# Nanobody variants against fluoroacetyl-CoA thioesterase

A glutamate on a β-strand of bacterial fluoroacetyl-CoA thioesterase is the landmark of this site: the starting nanobody both hydrogen-bonds to it and lays hydrophobic side chains against it. All structures and binding outcomes here are computer predictions, not measurements.

Target sequence: MSLSDLRPGDSAVGALVVQTEHLASAITAGAPEAFSTPALVALVERTAAEWLKAHLAPGHMTVGTAMVVNHTAPTPRGMEVRAEVTITSIDDRRIEFEWVAHDEREKIGHGTHQRAVVEASRFAARLAEKSR

Starting nanobody, numbered sequentially rather than by an antibody scheme: EVQLVESGGGLVQPGGSLRLSCAASGFTLSDYITSWVRQAPGKGLEWIGRIFMAGTTNYNPSLKSLVTISRDNSKNTLYLQMNSLRAEDTATYYCARNAPFNSRAFDIWGQGTTVTVSS

Predicted starting complex, target first:
């Protein structure tokens, strides 16, 4: 494992502008035209995954293993959402985060996330075994 | 108005214990990462530790055996328990809110409370 550059308290920020594909109405007919909870989860996970990848030796990546989501306010299409992920612990291959998200007006969510470091070729082989 | 106010400082004998308090107003402590920081006379700032939004704590390794950070959400108050105090622990102690979206920076500071460890 090669996350020696990172420590608890370190953070990264990801952002998006809410588009039609990010709306609850894009997932479920009749749902509101508001930023969906799955899209918020995707932003948080992407932010953590891309950040950790940049700090790993070649051939390693992380996979998500847990996510706690509290989505506490709606956001309309066209508004920017930012998520900050902060490392709360690093223990061998396991990395734990807490996260917060804001739109342009207010906090819209918070929670926790857990990822595990894996060797990409081993993970791909395990996945391929299931397809047989 | 967003404020942090420390209290509980004073004179203590070597080997003694002291609990500092930091009362927050204008924001909810559990919505932020918050830290304790100290400054000995004539020295730079020394980070003591932080408490994360969900309550996990993280400490400066050199101080870990001396200190415990806790938070009482019902009182919106952060605490620093210090034990086995030594003369080198004489300092002004601050609580500080970690800046959202810039976790290595602090955007709100208290005025500080002074601890003097002297026989």
């Amino acid at each position: 494992m090669s996350l020696s550059d990172l420590r608890p308290g370190d953070s990264a920020v990801g952002a998006l502008v809410v588009q039609t594909e990010h709306l609850a109405s894009a997932i479920t007919a009749g749902a509101p035209e508001a930023f969906s909870t799955p899209a918020l989860v995707a932003l948080v996970e992407r932010t953590a995954a891309e950040w950790l990848k940049a700090h790993l030796a070649p051939g390693h990546m992380t996979v998500g293993t847990a996510m706690v989501v509290n989505h506490t306010a709606p956001t309309p299409r066209g508004m920017e959402v930012r998520a900050e992920v902060t490392i709360t612990s690093i223990d061998d291959r396991r990395i734990e985060f807490e996260w917060v998200a804001h739109d342009e007006r207010e906090k819209i969510g918070h929670g926790t996330h857990q990822r595990a470091v894996v060797e990409a070729s081993r993970f791909a082989a395990r996945l391929a075994e299931k397809s047989r | 108005e967003v404020q942090l106010v420390e209290s509980g400082g004073g004179l203590v004998q070597p080997g003694g214990s002291l609990r500092l308090s930091c009362a927050a107003s204008g924001f909810t402590l559990s919505d932020y990462i918050t830290s304790w920081v100290r400054q000995a006379p004539g020295k730079g700032l020394e980070w003591i530790g932080r408490i994360f939004m969900a309550g996990t704590t993280n400490y400066n390794p050199s101080l870990k055996s001396l200190v415990t950070i806790s938070r009482d959400n019902s009182k919106n108050t952060l605490y620093l328990q210090m034990n086995s105090l030594r003369a080198e622990d004489t300092a002004t102690y601050y609580c500080a809110r970690n800046a959202p979206f810039n976790s290595r920076a602090f955007d709100i500071w208290g005025q500080g409370t002074t601890v003097t460890v002297s026989s």

That glutamate is target E98. In the binder's CDR2 loop, M53 and A54 make backbone hydrogen bonds to it, while F52 and M53 rest against it. Binder R50 lies against target G9, and I33 of CDR1 against target T86. From CDR3, F101 covers a patch around target E84, and S103 hydrogen-bonds to target S11.

Each design is made from, and compared with, the incumbent, meaning the best design so far.

## M53L

Leucine replaces binder M53, which meets target E98 through both backbone and side chain. The design comes out far behind in the prediction. It has no reliable pose, so its contacts cannot be read, but branched leucine may fit poorly where flexible methionine can bend along the strand.

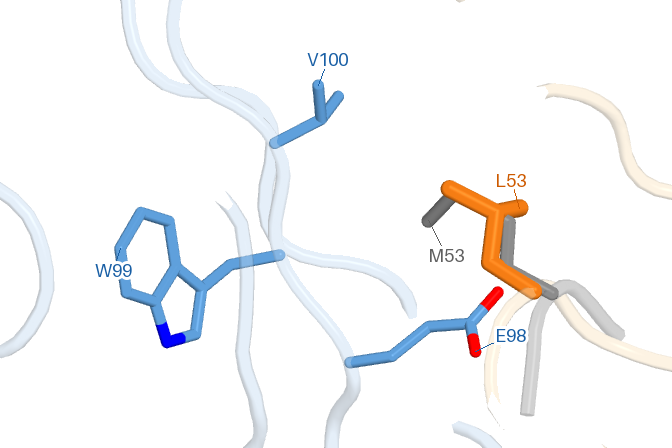
M53L is shown with the old side chain in gray, the new one in orange, and target E98, W99 and V100 in blue. In every panel, a dashed line is a polar contact in that particular model; the description keeps to bonds found in a majority of the models.

## P100R

Binder P100 in CDR3 only grazes target E84, and here becomes arginine. The prediction puts this design far behind, with no dependable placement. A nearby acid does not guarantee a salt bridge, and arginine may be too long or too polar for this spot.

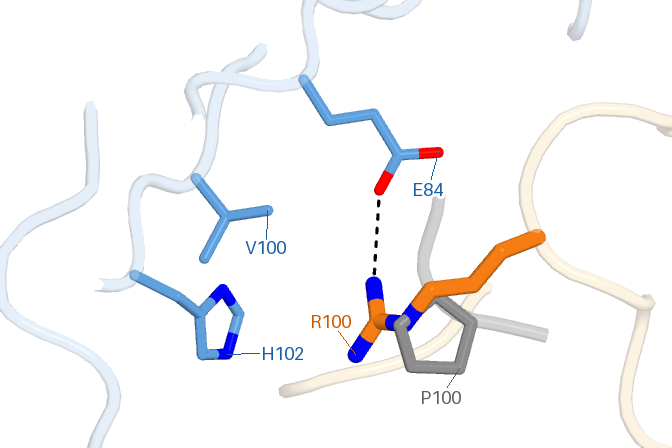
P100R is shown beside target E84, V100 and H102.

## F52M/R104Y

Binder F52 lies against target P8, G9, T88 and E98, while binder R104 brushes target D10. With methionine and tyrosine in their places, the design falls far behind and its pose is uncertain. Losing the ring at 52 is a plausible cause, though the two mutations cannot be separated.

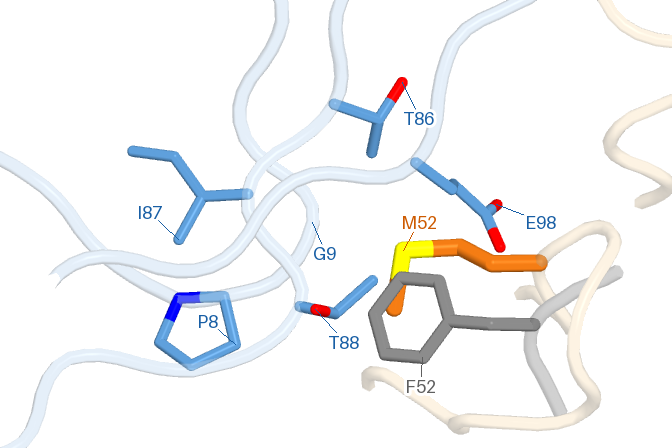
F52M is shown among target P8, G9, T86, T88 and E98.

## D31Q

In CDR1, binder D31 makes marginal contact with target K107. Changing it to the longer, neutral glutamine leaves the design about level with the incumbent. Q31 makes a backbone hydrogen bond to K107, suggesting that a negative charge is dispensable here. The mutation is not carried forward.

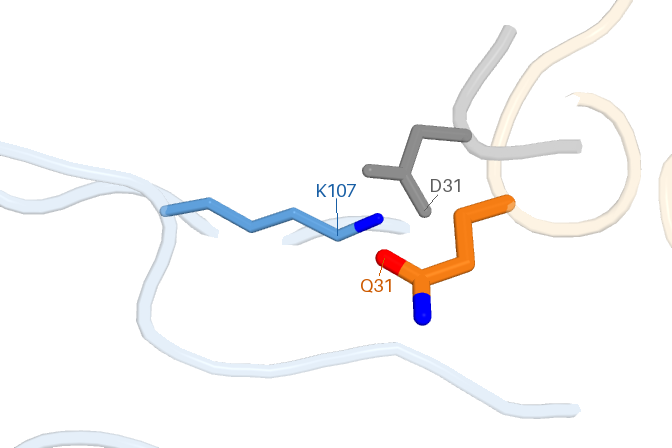
D31Q is shown next to target K107.

## S103D

Aspartate replaces binder S103, the hydrogen-bond partner of target S11. This design comes out far behind, without a trustworthy pose. One possibility is that aspartate holds its charge too close to the backbone to escape the target's nearby acids, D10 and E84.

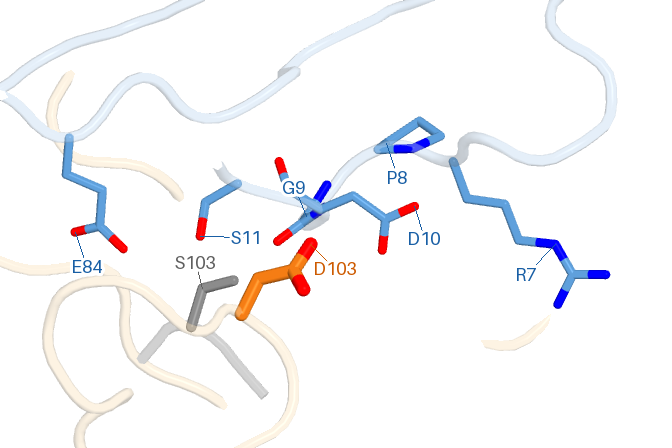
S103D is laid onto the earlier design's pose, near target R7, D10, S11 and E84.

## F52N

Binder F52, which spans target P8, G9, T88 and E98, becomes asparagine. The result is far behind in the prediction, and no contacts can be assigned. A small polar amide probably cannot replace a broad nonpolar face against proline and glycine.

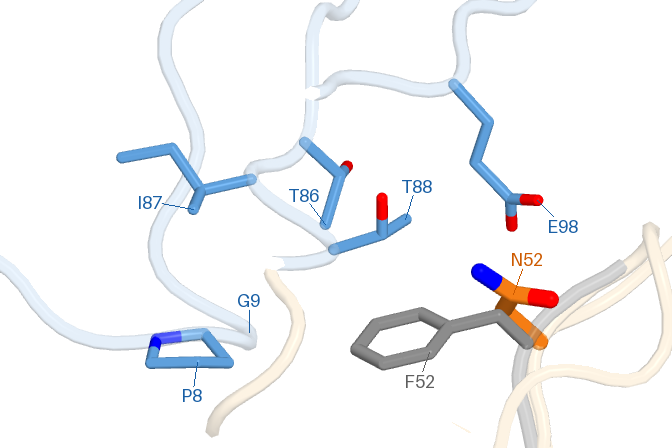
F52N is overlaid on the earlier design's pose, with target P8, G9, T88 and E98.

## A54R

Binder A54 bonds to target E98 through its backbone. Arginine at this position sends the design far behind and leaves its placement unresolved. Although the charge complements E98, the bulk may prevent the close approach that a backbone bond requires.

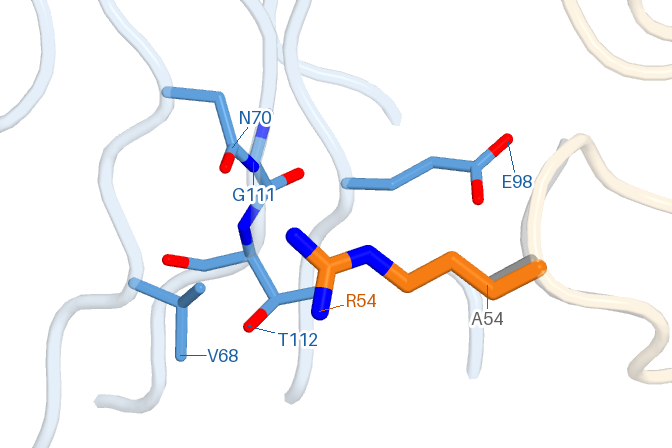
A54R is placed on the earlier design's pose, near target V68, N70, E98 and T112.

## I33K/M53Y

Lysine replaces binder I33, which rests on target T86, and tyrosine replaces binder M53 at target E98. The pair comes out far behind, with no convincing pose. Either a charge at a packing position or a rigid ring in place of methionine could be responsible.

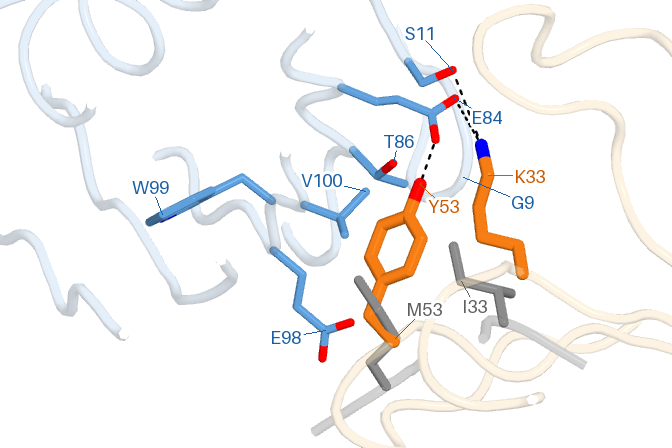
I33K/M53Y is shown with target residues including T86, E98 and V100.

## D31N/N102S

Two light contacts change together: binder D31, by target K107, becomes asparagine, and binder N102, by target E84, becomes serine. The design lands far behind and cannot be placed reliably. Such slight contacts do not explain so large a drop.

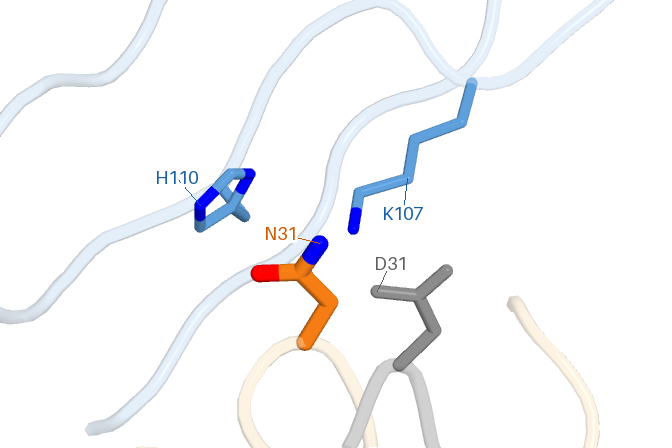
D31N is shown beside target K107 and H110.

## F52Y/F101H

Binder F52, against target P8, G9, T88 and E98, gains a hydroxyl. Histidine replaces binder F101, which contacts target V13, R82, A83, E84, V100 and H102. The prediction leaves this design far behind, its pose unsettled. Both rings become more polar, which may suit these patches poorly, but neither mutation is tested alone.

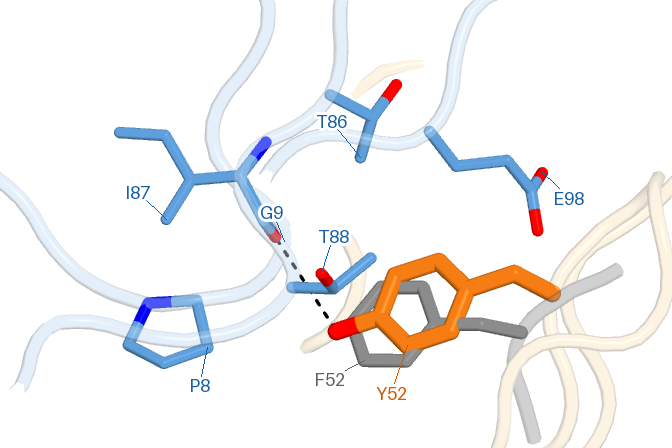
F52Y is shown against target P8, G9, T86, T88 and E98.

## D31E/F101I

Binder D31, at the edge near target K107, lengthens to glutamate. Isoleucine replaces binder F101, which covers the patch around target V13 and makes a backbone hydrogen bond to E84. Together they come out far behind, with no credible pose. The lost ring is the likelier cause given its broad contact, though D31E may contribute.

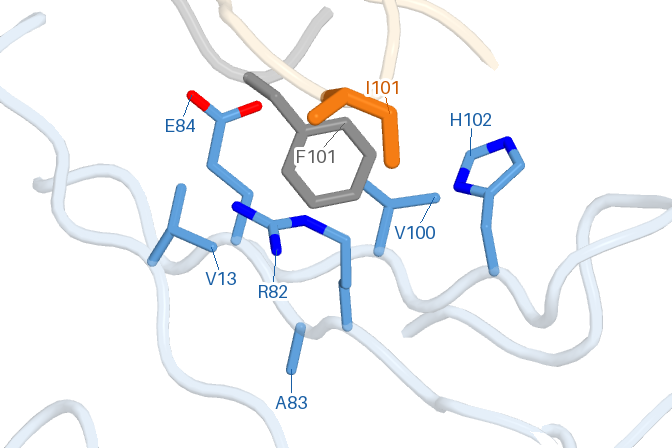
F101I is shown among target V13, R82, A83, E84, V100 and H102.

## F52R/N102S

Arginine takes the place of binder F52 between target P8 and E98, and serine that of binder N102, which skims target E84. This design also finishes far behind, and its contacts are unreadable. Arginine may be a poor substitute for the ring, but N102S, present in an earlier losing pair, remains a suspect too.

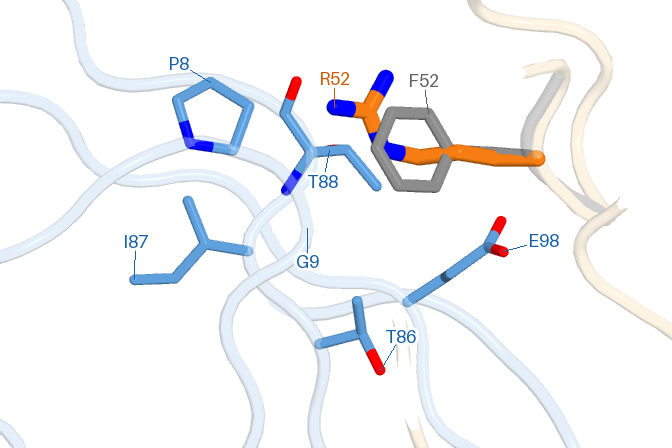
F52R is laid onto the earlier design's pose, beside target P8, G9, T88 and E98.

## F52L

Leucine keeps binder position 52 hydrophobic where phenylalanine meets target P8, G9, T88 and E98. The design comes out far behind in the prediction, again without a reliable pose. Read alongside F52N, this suggests that the ring's size and flatness matter as well as its nonpolar character.

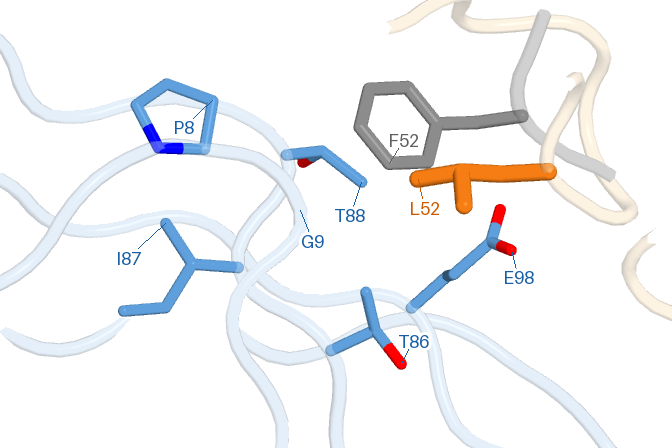
F52L is shown with target P8, G9, T86, T88 and E98.

## F101W

Binder F101, seated among target V13, R82, A83, E84, V100 and H102, grows to tryptophan. The variant trails the incumbent by a wide margin and has no well-defined placement. The patch probably lacks room for the larger double ring.

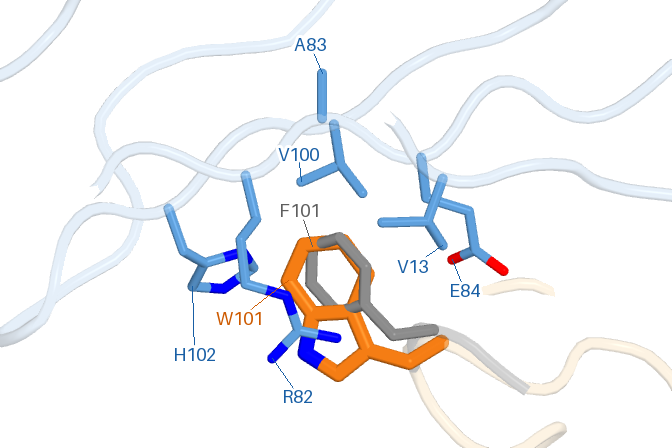
F101W is shown amid target V13, R82, A83, E84, V100 and H102.

## A54T/S103E

Threonine replaces binder A54, whose backbone bonds to target E98, and glutamate replaces binder S103, which bonds to target S11. The design comes out ahead in the prediction and becomes the incumbent, carrying both mutations forward.

T54 keeps the backbone bond to E98, while E103 has no stable target contact, so the contacts do not explain the gain. Threonine may be compact enough to fit where arginine is not, and glutamate may carry its charge clear of the surface more easily than aspartate.

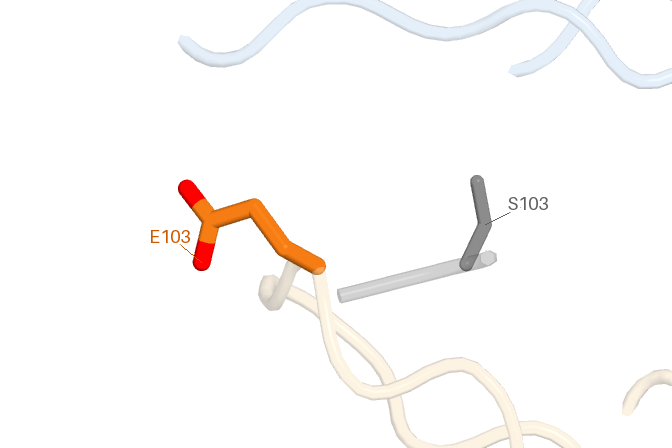
S103E is shown with the old binder laid onto the new pose and no target residue close enough to draw.

## T56K/P100L

Binder T56 lightly touches target T88, and binder P100 now grazes target E84 and V100. Changing them to lysine and leucine puts the design ahead of the incumbent, and both mutations are kept.

K56 forms a salt bridge with target E96. L100 remains a light contact, now also reaching target H102, and binder T54 gains a further hydrogen bond to E98. The new charge pair is an appealing explanation, but replacing proline could also let CDR3 settle differently, so the credit cannot be divided.

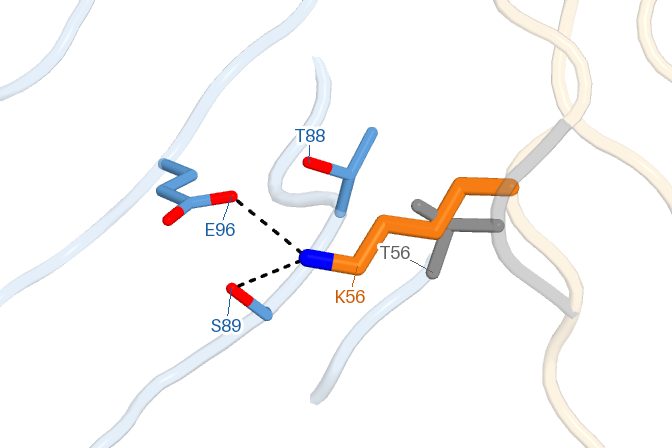
T56K is shown near target T88, S89 and E96.

## E103S

In the current incumbent, binder E103 hydrogen-bonds to both the backbone and the side chain of target S11. Returning it to serine brings the design out ahead in the prediction, making it the new incumbent.

S103 bonds to S11, and binder R50 gains a hydrogen bond to the backbone of target P8. A small neutral residue may let this edge of the interface seat better. The result also suggests that A54T drove the earlier paired gain, although the background has since changed.

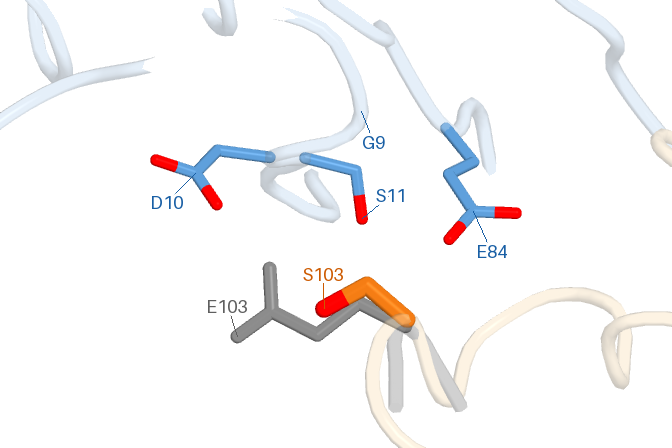
E103S is shown with target G9, D10, S11 and E84.

## What this target wants from a binder

The best design overall is A54T/T56K/P100L, which comes out far ahead of the start in predicted binding and has a confidently modelled interface.

Its sequence: EVQLVESGGGLVQPGGSLRLSCAASGFTLSDYITSWVRQAPGKGLEWIGRIFMTGKTNYNPSLKSLVTISRDNSKNTLYLQMNSLRAEDTATYYCARNALFNSRAFDIWGQGTTVTVSS

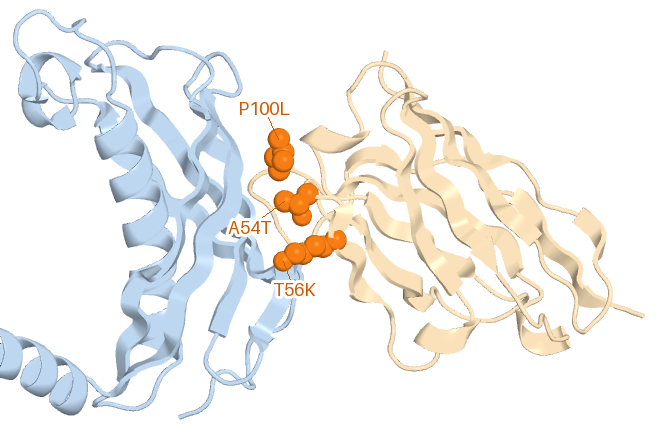
The whole complex is shown with the target in pale blue, the binder in pale orange, and side chains that differ from the start as orange spheres.

The predictions favor two binder phenylalanines as anchors. F52 spans target P8, G9, T86, T88 and E98, while F101 covers target V13, R82, A83, E84 and H102 and makes a backbone bond to E84. Around target E98, they favor flexible methionine at binder position 53 and compact, hydrogen-bonding threonine at 54, with both backbones engaged.

Polar contacts complete the modelled interface: binder K56 pairs with target E96, R50 bonds to target P8, and S103 to target S11. Binder D31 forms a salt bridge with target K107, although glutamine does about as well in the starting background. Binder I33 stays against target T86, and leucine is accommodated at binder position 100, its own contribution unknown.

The predictions argue against leucine or asparagine at binder position 52, tryptophan at 101, leucine at 53, arginine at 54 or 100, and acids at 103, especially aspartate. Although the site is rich in glutamates, they favor added positive charge only where it appears to have room to reach a partner, as at K56.